Scientist: The starting design is a 94-residue helical minibinder against a RusA family crossover junction endodeoxyribonuclease from Methylobacterium.

The target sequence is: MTLASLIVTLPYPPSANRMWRHVGKKVLRSAEYERWRAACTSIIQAETRGRGFDGPYAMALAIGRPDRRRRDIDNLIKPVGDALVLAGAVADDSDCQHIEAGWASDVVGVRVRLLETTRIQPSTTAARSGCAGDGEAAASASPELAA

The starting binder is: DEIIEKLKVLLQEVLVKDLKDKKIVEKLKKFIKENNITKEQMKKVMDRFVEIYEYLKKYDKKLGDSFLASYSEIGKIMGKLFKDDSFLDFFKKR

Here is the predicted structure of the unmutated complex.
């Protein structure tokens, strides 16, 4: 079963230094991070009702600042993406084609918007396959790029 | 609507922290006071967390037990704040 769009608001994830704990030589998820992942799963599954994205999607995050501390916004992308996979909202986080993230003064937590999209393909043009390295072809392409 | 959704998320953040972060508990109390959250509204929001408890217990009994302890502490805090002991009774019918 598939979704075309999803909006959920998740609790703000733990800081990176609070996600992991060391037990001897092992590195394990902290209890705080485990509780956060479980809360996210419950929230997401209540909204999706067992549906998910099975292909390319785009993700937009509107993030409430939890306090006045300076914080790296990109640190939130991975744990949110992992929570979406864990809850079954997306099949694989490698299907994500675009990510937007911004601080938002009117949000508590992390508002996540997902949208179905098309897969962006790799460039097929390479220097050798573009054997149009003939000088005439290179010269003619320059004027159009200036527009 | 918007205020109730913010309350839900803030309470989730408090429960994730296992009440060790006193700043977030004070943030919750301030939010309740500033937005005139009624005890009826708060009870509706807290009922939602029974579902999270049931989910956590299936995943890991220790996480479920820890969540329940935090939920009970929040119930005590809300019972004092709203002067209403029924905040302690969400599981009593069981």
């Amino acid at each position: 079963m598939t979704l075309a769009s999803l909006i959920v608001t998740l609790p703000y994830p733990p800081s990176a230094n609070r996600m992991w704990r060391h037990v001897g030589k092992k590195v394990l998820r902290s209890a705080e991070y485990e509780r956060w992942r479980a809360a996210c799963t419950s929230i997401i599954q209540a909204e999706t009702r067992g549906r998910g994205f099975d292909g390319p999607y785009a993700m937009a995050l509107a993030i409430g600042r939890p306090d006045r501390r300076r914080r790296d916004i990109d640190n939130l992308i991975k744990p949110v993406g992992d929570a979406l996979v864990l809850a079954g909202a997306v099949a694989d986080d490698s299907d994500c084609q675009h990510i937007e993230a911004g601080w938002a003064s009117d949000v508590v937590g992390v508002r996540v918007r997902l949208l179905e999209t098309t897969r962006i393909q790799p460039s097929t043009t390479a220097a050798r396959s573009g054997c149009a390295g003939d000088g005439e072809a290179a010269a003619s392409a320059s004027p159009e790029l200036a527009a | 609507d918007e205020i109730i959704e913010k309350l839900k998320v803030l309470l989730q953040e408090v429960l994730v922290k296992d009440l060790k972060d006193k700043k977030i508990v004070e943030k919750l109390k301030k939010f309740i006071k500033e937005n005139n959250i009624t005890k009826e509204q708060m009870k509706k929001v807290m009922d939602r967390f029974v579902e999270i408890y049931e989910y956590l217990k299936k995943y890991d009994k220790k996480l479920g037990d820890s969540f329940l302890a935090s939920y009970s502490e929040i119930g005590k805090i809300m019972g004092k704040l709203f002067k209403d002991d029924s905040f302690l009774d969400f599981f009593k019918k069981r």

How does it sit?

Colleague: All structures and binding effects here are computed, not measured. The binder's first helix runs past the target's Thr9, Pro11, Tyr12 and Val108 and reaches Arg35 and Trp36. Its third and fourth helices lie against the target helix carrying Arg35, Ala38 and Thr41. Each trial alters the binder and is compared with the parent sequence, the best design so far.

Scientist: How does aspartate in place of Glu13 look for binding?

Colleague: Poor; predicted binding deteriorates sharply. Glu13 rests against the target's Pro11 and Tyr12 and hydrogen-bonds to the Tyr12 backbone, whereas the variant has no reliable placement. Aspartate keeps the charge but is shorter and less comfortable in a helix, which may matter here. Glu13 stays.

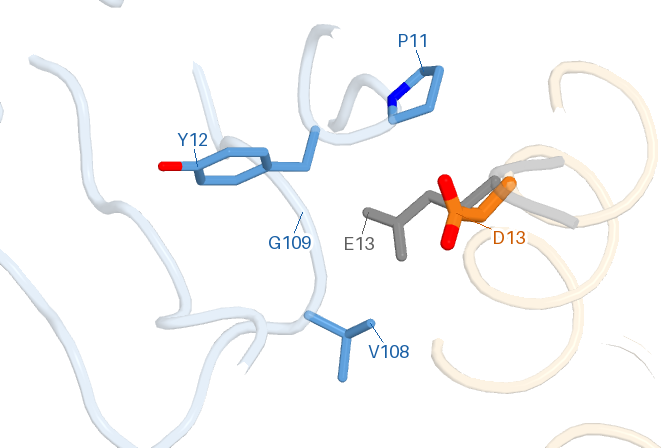
Aspartate in place of Glu13 near the target's Pro11 and Tyr12, with the old side chain gray, the new one orange and target residues blue. The close-ups each come from a single predicted structure, whose polar contacts are dashed; the discussion ignores those that don't recur across predictions.

Scientist: Tell me if lysine in place of Glu2, with tyrosine in place of Val16, compromises binding.

Colleague: Yes, severely: the model finds no convincing complex. Lysine should relieve the repulsion between Glu2 and the target's Asp106, so I suspect the tyrosine, which may be too bulky where Val16 meets the target's Trp36. The trial cannot separate them, and both are dropped.

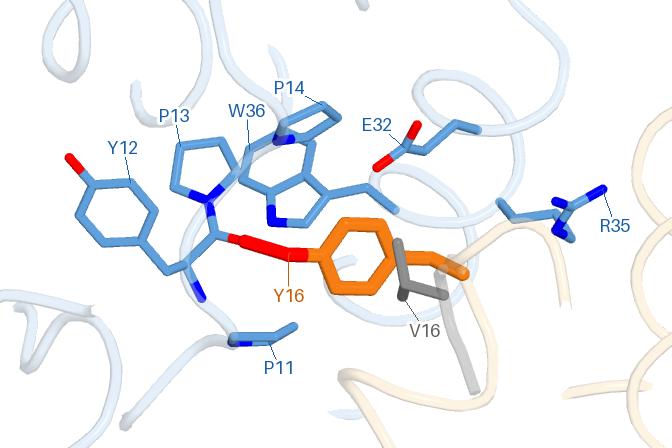
Tyrosine in place of Val16, beside the target's Pro11, Arg35 and Trp36.

Scientist: In the computational model, do methionine in place of Gln12, isoleucine in place of Val16 and threonine in place of Leu63 tighten or loosen the complex?

Colleague: They tighten it. Ile16 keeps valine's backbone hydrogen bond to the target's Arg35 and its contact with Trp36, while also packing against Pro11, Glu32 and Arg35. Met12 stays on the target's Pro11 and trades Ile43 for Ala39. Thr63 only grazes the target's Glu34, where leucine packed. Fuller nonpolar packing is a plausible reason, though no single substitution can take credit. All three enter the parent sequence.

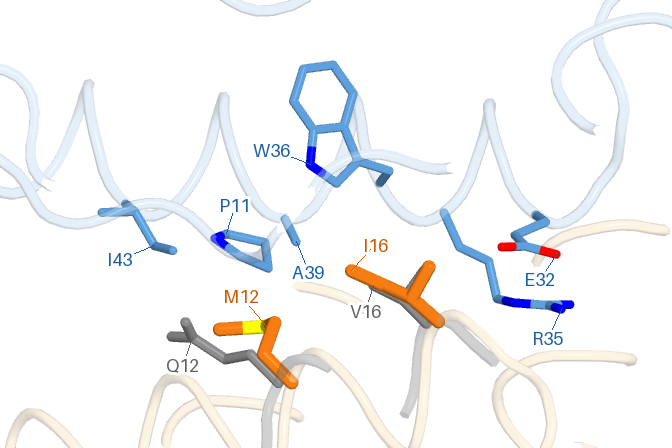
Isoleucine in place of Val16 and methionine in place of Gln12, with the target's Pro11, Trp36, Ala39 and Ile43.

Scientist: Does the variant with phenylalanine in place of Glu13 bind less or more avidly than the parent sequence?

Colleague: Far less avidly, by prediction. The ring lies against the target's Tyr12 but gives up the hydrogen bond and the Pro11 contact. Binder Ile16 also loses its bond to the target's Arg35, although Asp18 gains a salt bridge there. The bulk probably shifts the helix, and the substitution is discarded.

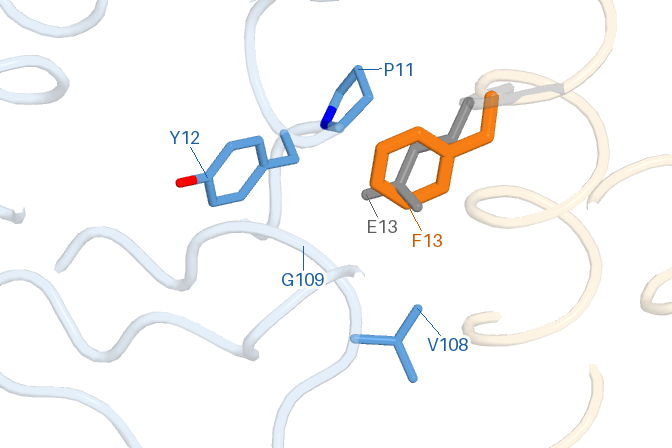
Phenylalanine in place of Glu13, near the target's Pro11 and Tyr12.

Scientist: How does alanine in place of Met12 look?

Colleague: Unremarkable, with predicted binding about unchanged. Alanine still touches the target's Pro11 but loses Ala39, while binder Ile52 picks up the target's Ala38. A long side chain seems unnecessary here, but with no gain, Met12 remains.

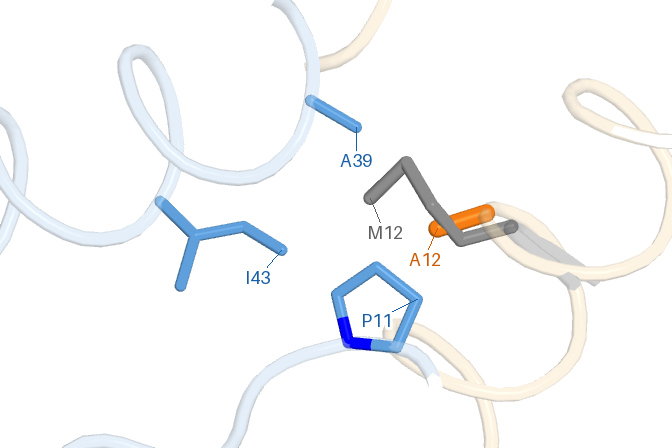
Alanine in place of Met12, with the target's Pro11, Ala39 and Ile43.

Scientist: Tell me if methionine in place of Leu56 compromises binding.

Colleague: It doesn't; it strengthens predicted binding. Leucine packs against the target's Ala38, whereas methionine lies on Ala39 and its backbone hydrogen-bonds to Ser42. Binder Tyr55 also gains contact with that serine. A flexible, unbranched side chain may let the helices settle together better. Met56 is carried forward.

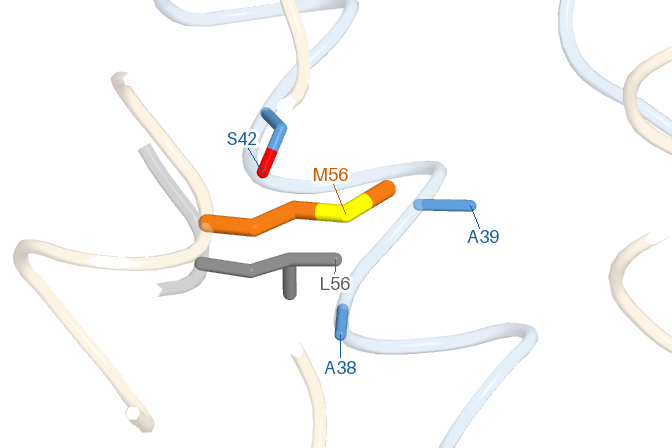
Methionine in place of Leu56 by the target's Ala38, Ala39 and Ser42, with the old binder laid onto the new pose.

Scientist: Does histidine in place of Tyr55 tighten or loosen the modelled complex?

Colleague: Neither, to any clear extent. Tyrosine covers the target's Ser42, Gln45 and Ala46. The smaller histidine keeps Ser42 and packs and hydrogen-bonds with Thr41, perhaps offsetting the lost coverage. The parent sequence keeps Tyr55.

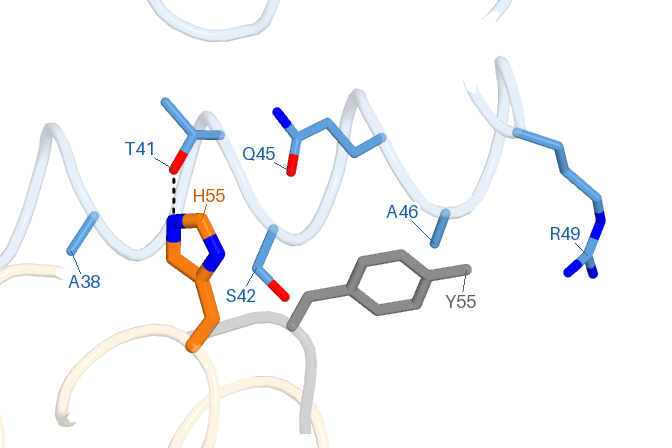
Histidine in place of Tyr55, near the target's Thr41, Ser42, Gln45 and Ala46.

Scientist: With alanine in place of Glu2, lysine in place of Met12 and asparagine in place of Ile16, is binding less or more avid?

Colleague: Much less avid in the prediction, with no dependable pose. Met12 and Ile16 cover a largely nonpolar target patch around Pro11, Trp36 and Ala39, where burying a charge and an amide is probably costly. That could outweigh removing Glu2's repulsion, though the effects are not separated. None is kept.

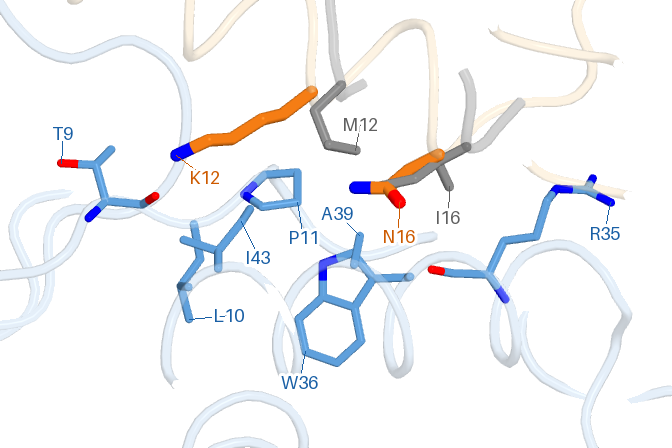
Asparagine in place of Ile16 and lysine in place of Met12 near the target's Pro11, Trp36 and Ala39, with the variant laid onto the earlier pose.

Scientist: How does tryptophan in place of Val9, with phenylalanine in place of Tyr55, look for binding?

Colleague: Very poor; the predicted complex no longer settles into a credible arrangement. Val9 fits against the target's Thr9 and Val108, where tryptophan may lack room. Phenylalanine removes only Tyr55's hydroxyl and seems the milder change, but neither is tested alone. Both are set aside.

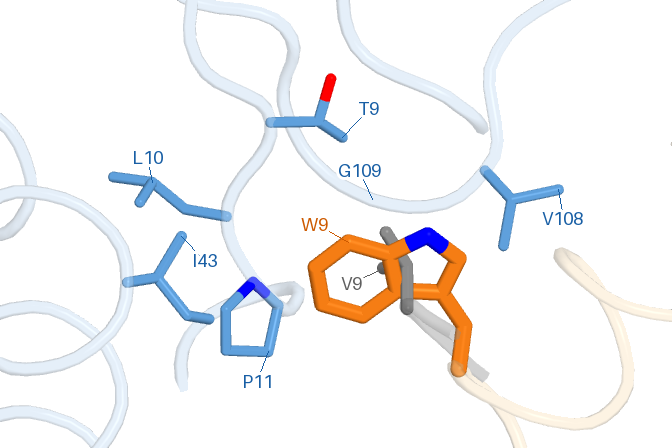
Tryptophan in place of Val9, among the target's Thr9, Pro11 and Val108.

Scientist: Tell me if leucine in place of Ile16 compromises binding.

Colleague: No, predicted binding is essentially intact. Leucine touches the same target residues, Pro11, Arg35, Trp36 and Ala39, and keeps the backbone bond to Arg35. Size and nonpolar character apparently matter more than branching. Ile16 stays.

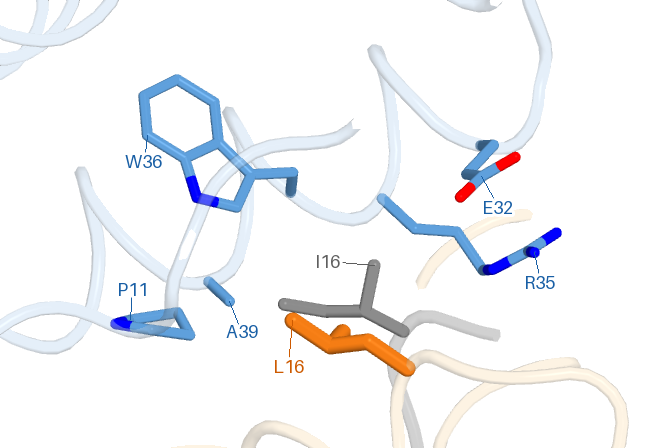
Leucine in place of Ile16, with the target's Pro11, Arg35, Trp36 and Ala39.

Scientist: In the model, do valine in place of Ile52 and aspartate in place of Tyr59 tighten or loosen the complex?

Colleague: They loosen it. Valine keeps the target's Ser42 but no longer reaches Ile43. Tyr59 packs and hydrogen-bonds with the target's Gln45, while aspartate makes no lasting contact. Both side chains are shorter, so lost reach at either position could explain it. Neither is retained.

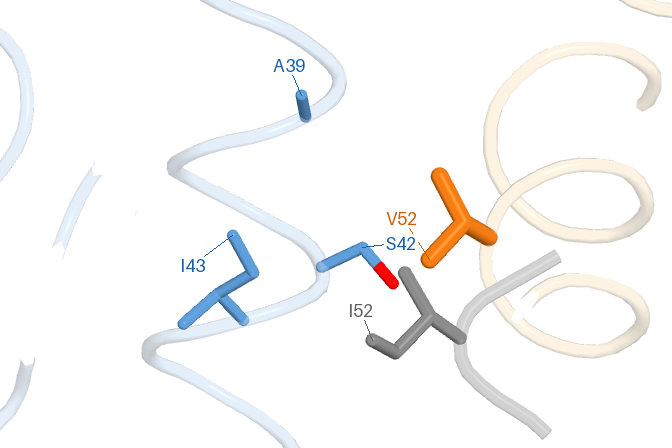
Valine in place of Ile52, near the target's Ser42 and Ile43.

Scientist: Does serine in place of Lys17, with arginine in place of Tyr59, bind less or more avidly than the parent sequence?

Colleague: More avidly, the model predicts. Arg59 keeps a hydrogen bond to the target's Gln45, adds bonds to Ser42 and the Ala38 backbone, and packs against Thr41. Its length and hydrogen-bond donors suit that polar stretch. Ser17 gives up lysine's salt bridge with the target's Glu32 but escapes repulsion from Arg18, which now pairs with binder Asp21. Either substitution could contribute, and both are adopted.

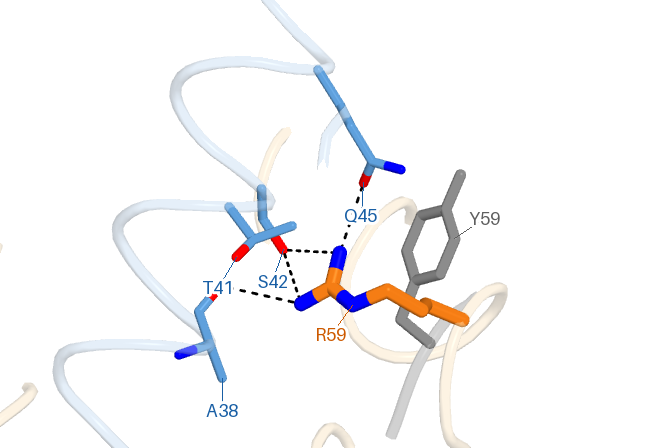
Arginine in place of Tyr59, with the target's Ala38, Thr41, Ser42 and Gln45.

Scientist: How does phenylalanine in place of Lys8 look?

Colleague: Promising: predicted binding improves. Lysine has no persistent contact with the target, whereas phenylalanine packs against its Ile43. Binder Met12 loses contact with the target's Ala39 and Ile43, but covering a nonpolar side chain with a ring seems worth that price. Phe8 joins the parent sequence.

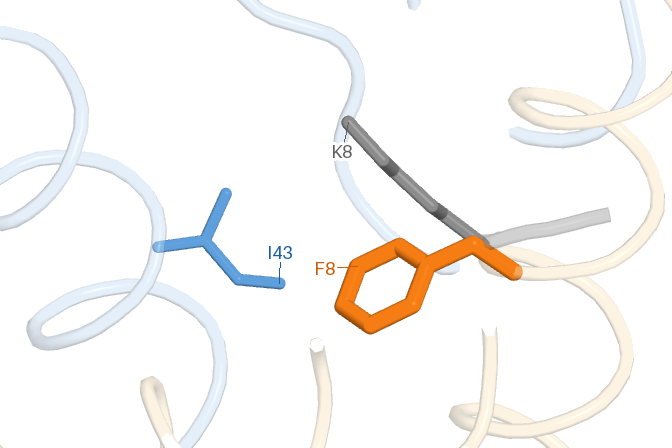
Phenylalanine in place of Lys8, beside the target's Ile43.

Scientist: Tell me if alanine in place of Glu13 compromises binding.

Colleague: No, modelled binding holds about level. Alanine loses the hydrogen bond to the target's Tyr12 and only brushes Pro11, which binder Val9 now contacts. So that bond is dispensable, at least in this parent sequence. The losses with aspartate and phenylalanine more likely reflect helix preference or fit. Glu13 remains.

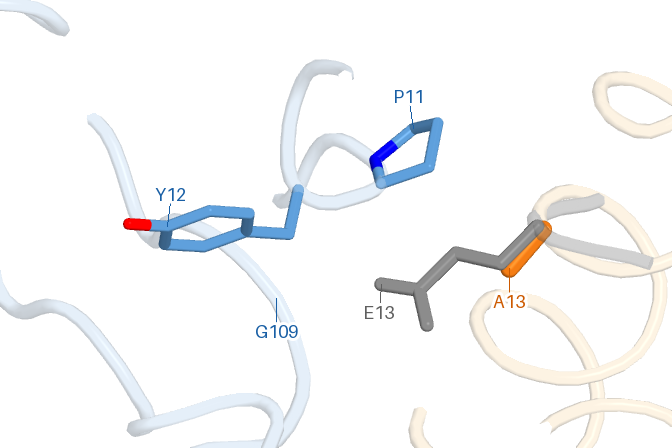
Alanine in place of Glu13, near the target's Pro11 and Tyr12.

Scientist: Does proline in place of Glu13 tighten or loosen the computed complex?

Colleague: It loosens it greatly. Proline loses glutamate's contacts, and the binder's Glu5, Lys6 and Phe8 come away from the target's Thr9, Val108 and Ile43, respectively. Since alanine is tolerated, the likely cause is distortion of the first helix: proline lacks the backbone amide hydrogen a helix needs. It is not kept.

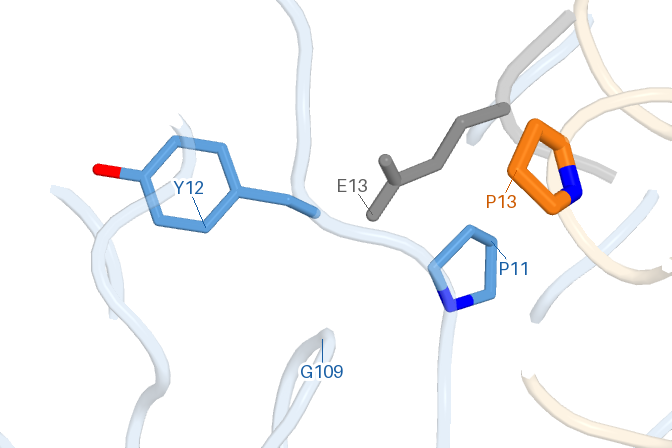
Proline in place of Glu13, near the target's Pro11 and Tyr12.

Scientist: Is binding less or more avid with asparagine in place of Arg48?

Colleague: Far less avid, as predicted by the model. Arg48 only skims the target's Ile43 and asparagine makes no stable contact, which hardly explains so large a loss. However, binder Glu51, Tyr55 and Met56 lose interactions with the target's Arg49, Gln45 and Ser42, so asparagine may unsettle the third helix. Arg48 stays.

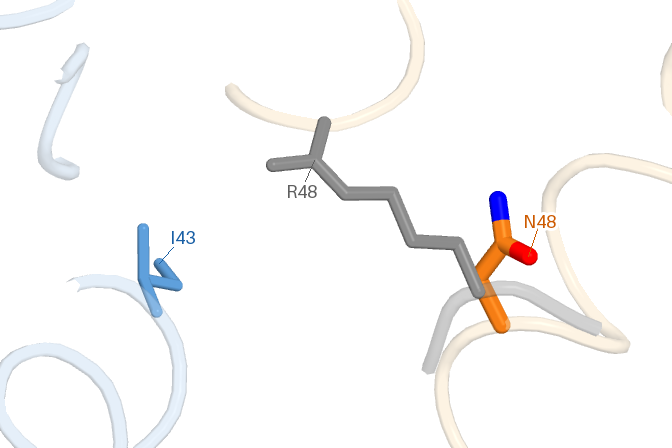
Asparagine in place of Arg48, near the target's Ile43.

Scientist: How does leucine in place of Glu51 look for binding?

Colleague: Unremarkable; predicted binding is much the same. The salt bridge with the target's Arg49 disappears, and leucine makes only glancing contact with Ala46. That charge pair apparently adds little, as is common when water can reach one. Glu51 is retained.

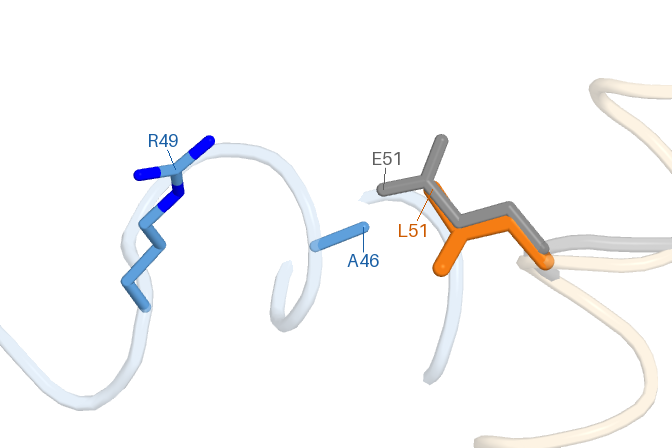
Leucine in place of Glu51, with the target's Ala46 and Arg49.

Scientist: Which design comes out best overall?

Colleague: The parent sequence carrying Phe8, Met12, Ile16, Ser17, Met56, Arg59 and Thr63. Its predicted binding is far better than the starting design's, and its modelled interface is confident.

Its sequence is: DEIIEKLFVLLMEVLISDLKDKKIVEKLKKFIKENNITKEQMKKVMDRFVEIYEYMKKRDKKTGDSFLASYSEIGKIMGKLFKDDSFLDFFKKR

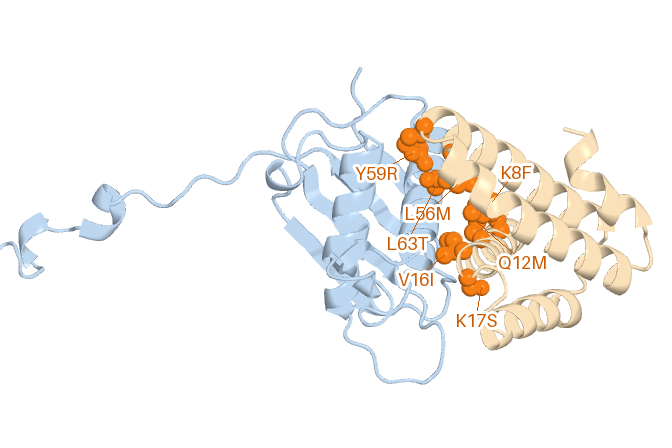
The whole final complex, with the target pale blue, the binder pale orange and side chains that differ from the start as orange spheres.

Scientist: What does this target want from a binder?

Colleague: The predictions favor well-fitted nonpolar side chains along the first helix: isoleucine or leucine at binder position 16 against the target's Pro11, Trp36 and Ala39, phenylalanine at 8 on Ile43, and a compact valine at 9 by Thr9 and Val108. Position 12 accepts methionine or alanine, and 13 glutamate or alanine.

On the third helix, they favor methionine at 56 and enough reach at 52 and 59, with isoleucine on the target's Ile43 and arginine hydrogen-bonding around Ser42 and Gln45. Tyrosine or histidine serves at 55, and the salt bridge from 51 looks optional. The binder's Asp18, Ser66, Phe67 and Ser70 also gather around the target's Arg35, though no trial changes them.

The predictions argue against aspartate, phenylalanine or proline at 13, and asparagine at 48. Less certainly, because these come in combinations, they also disfavor large rings at 9 or 16, lysine at 12, asparagine at 16, and shorter side chains at 52 and 59.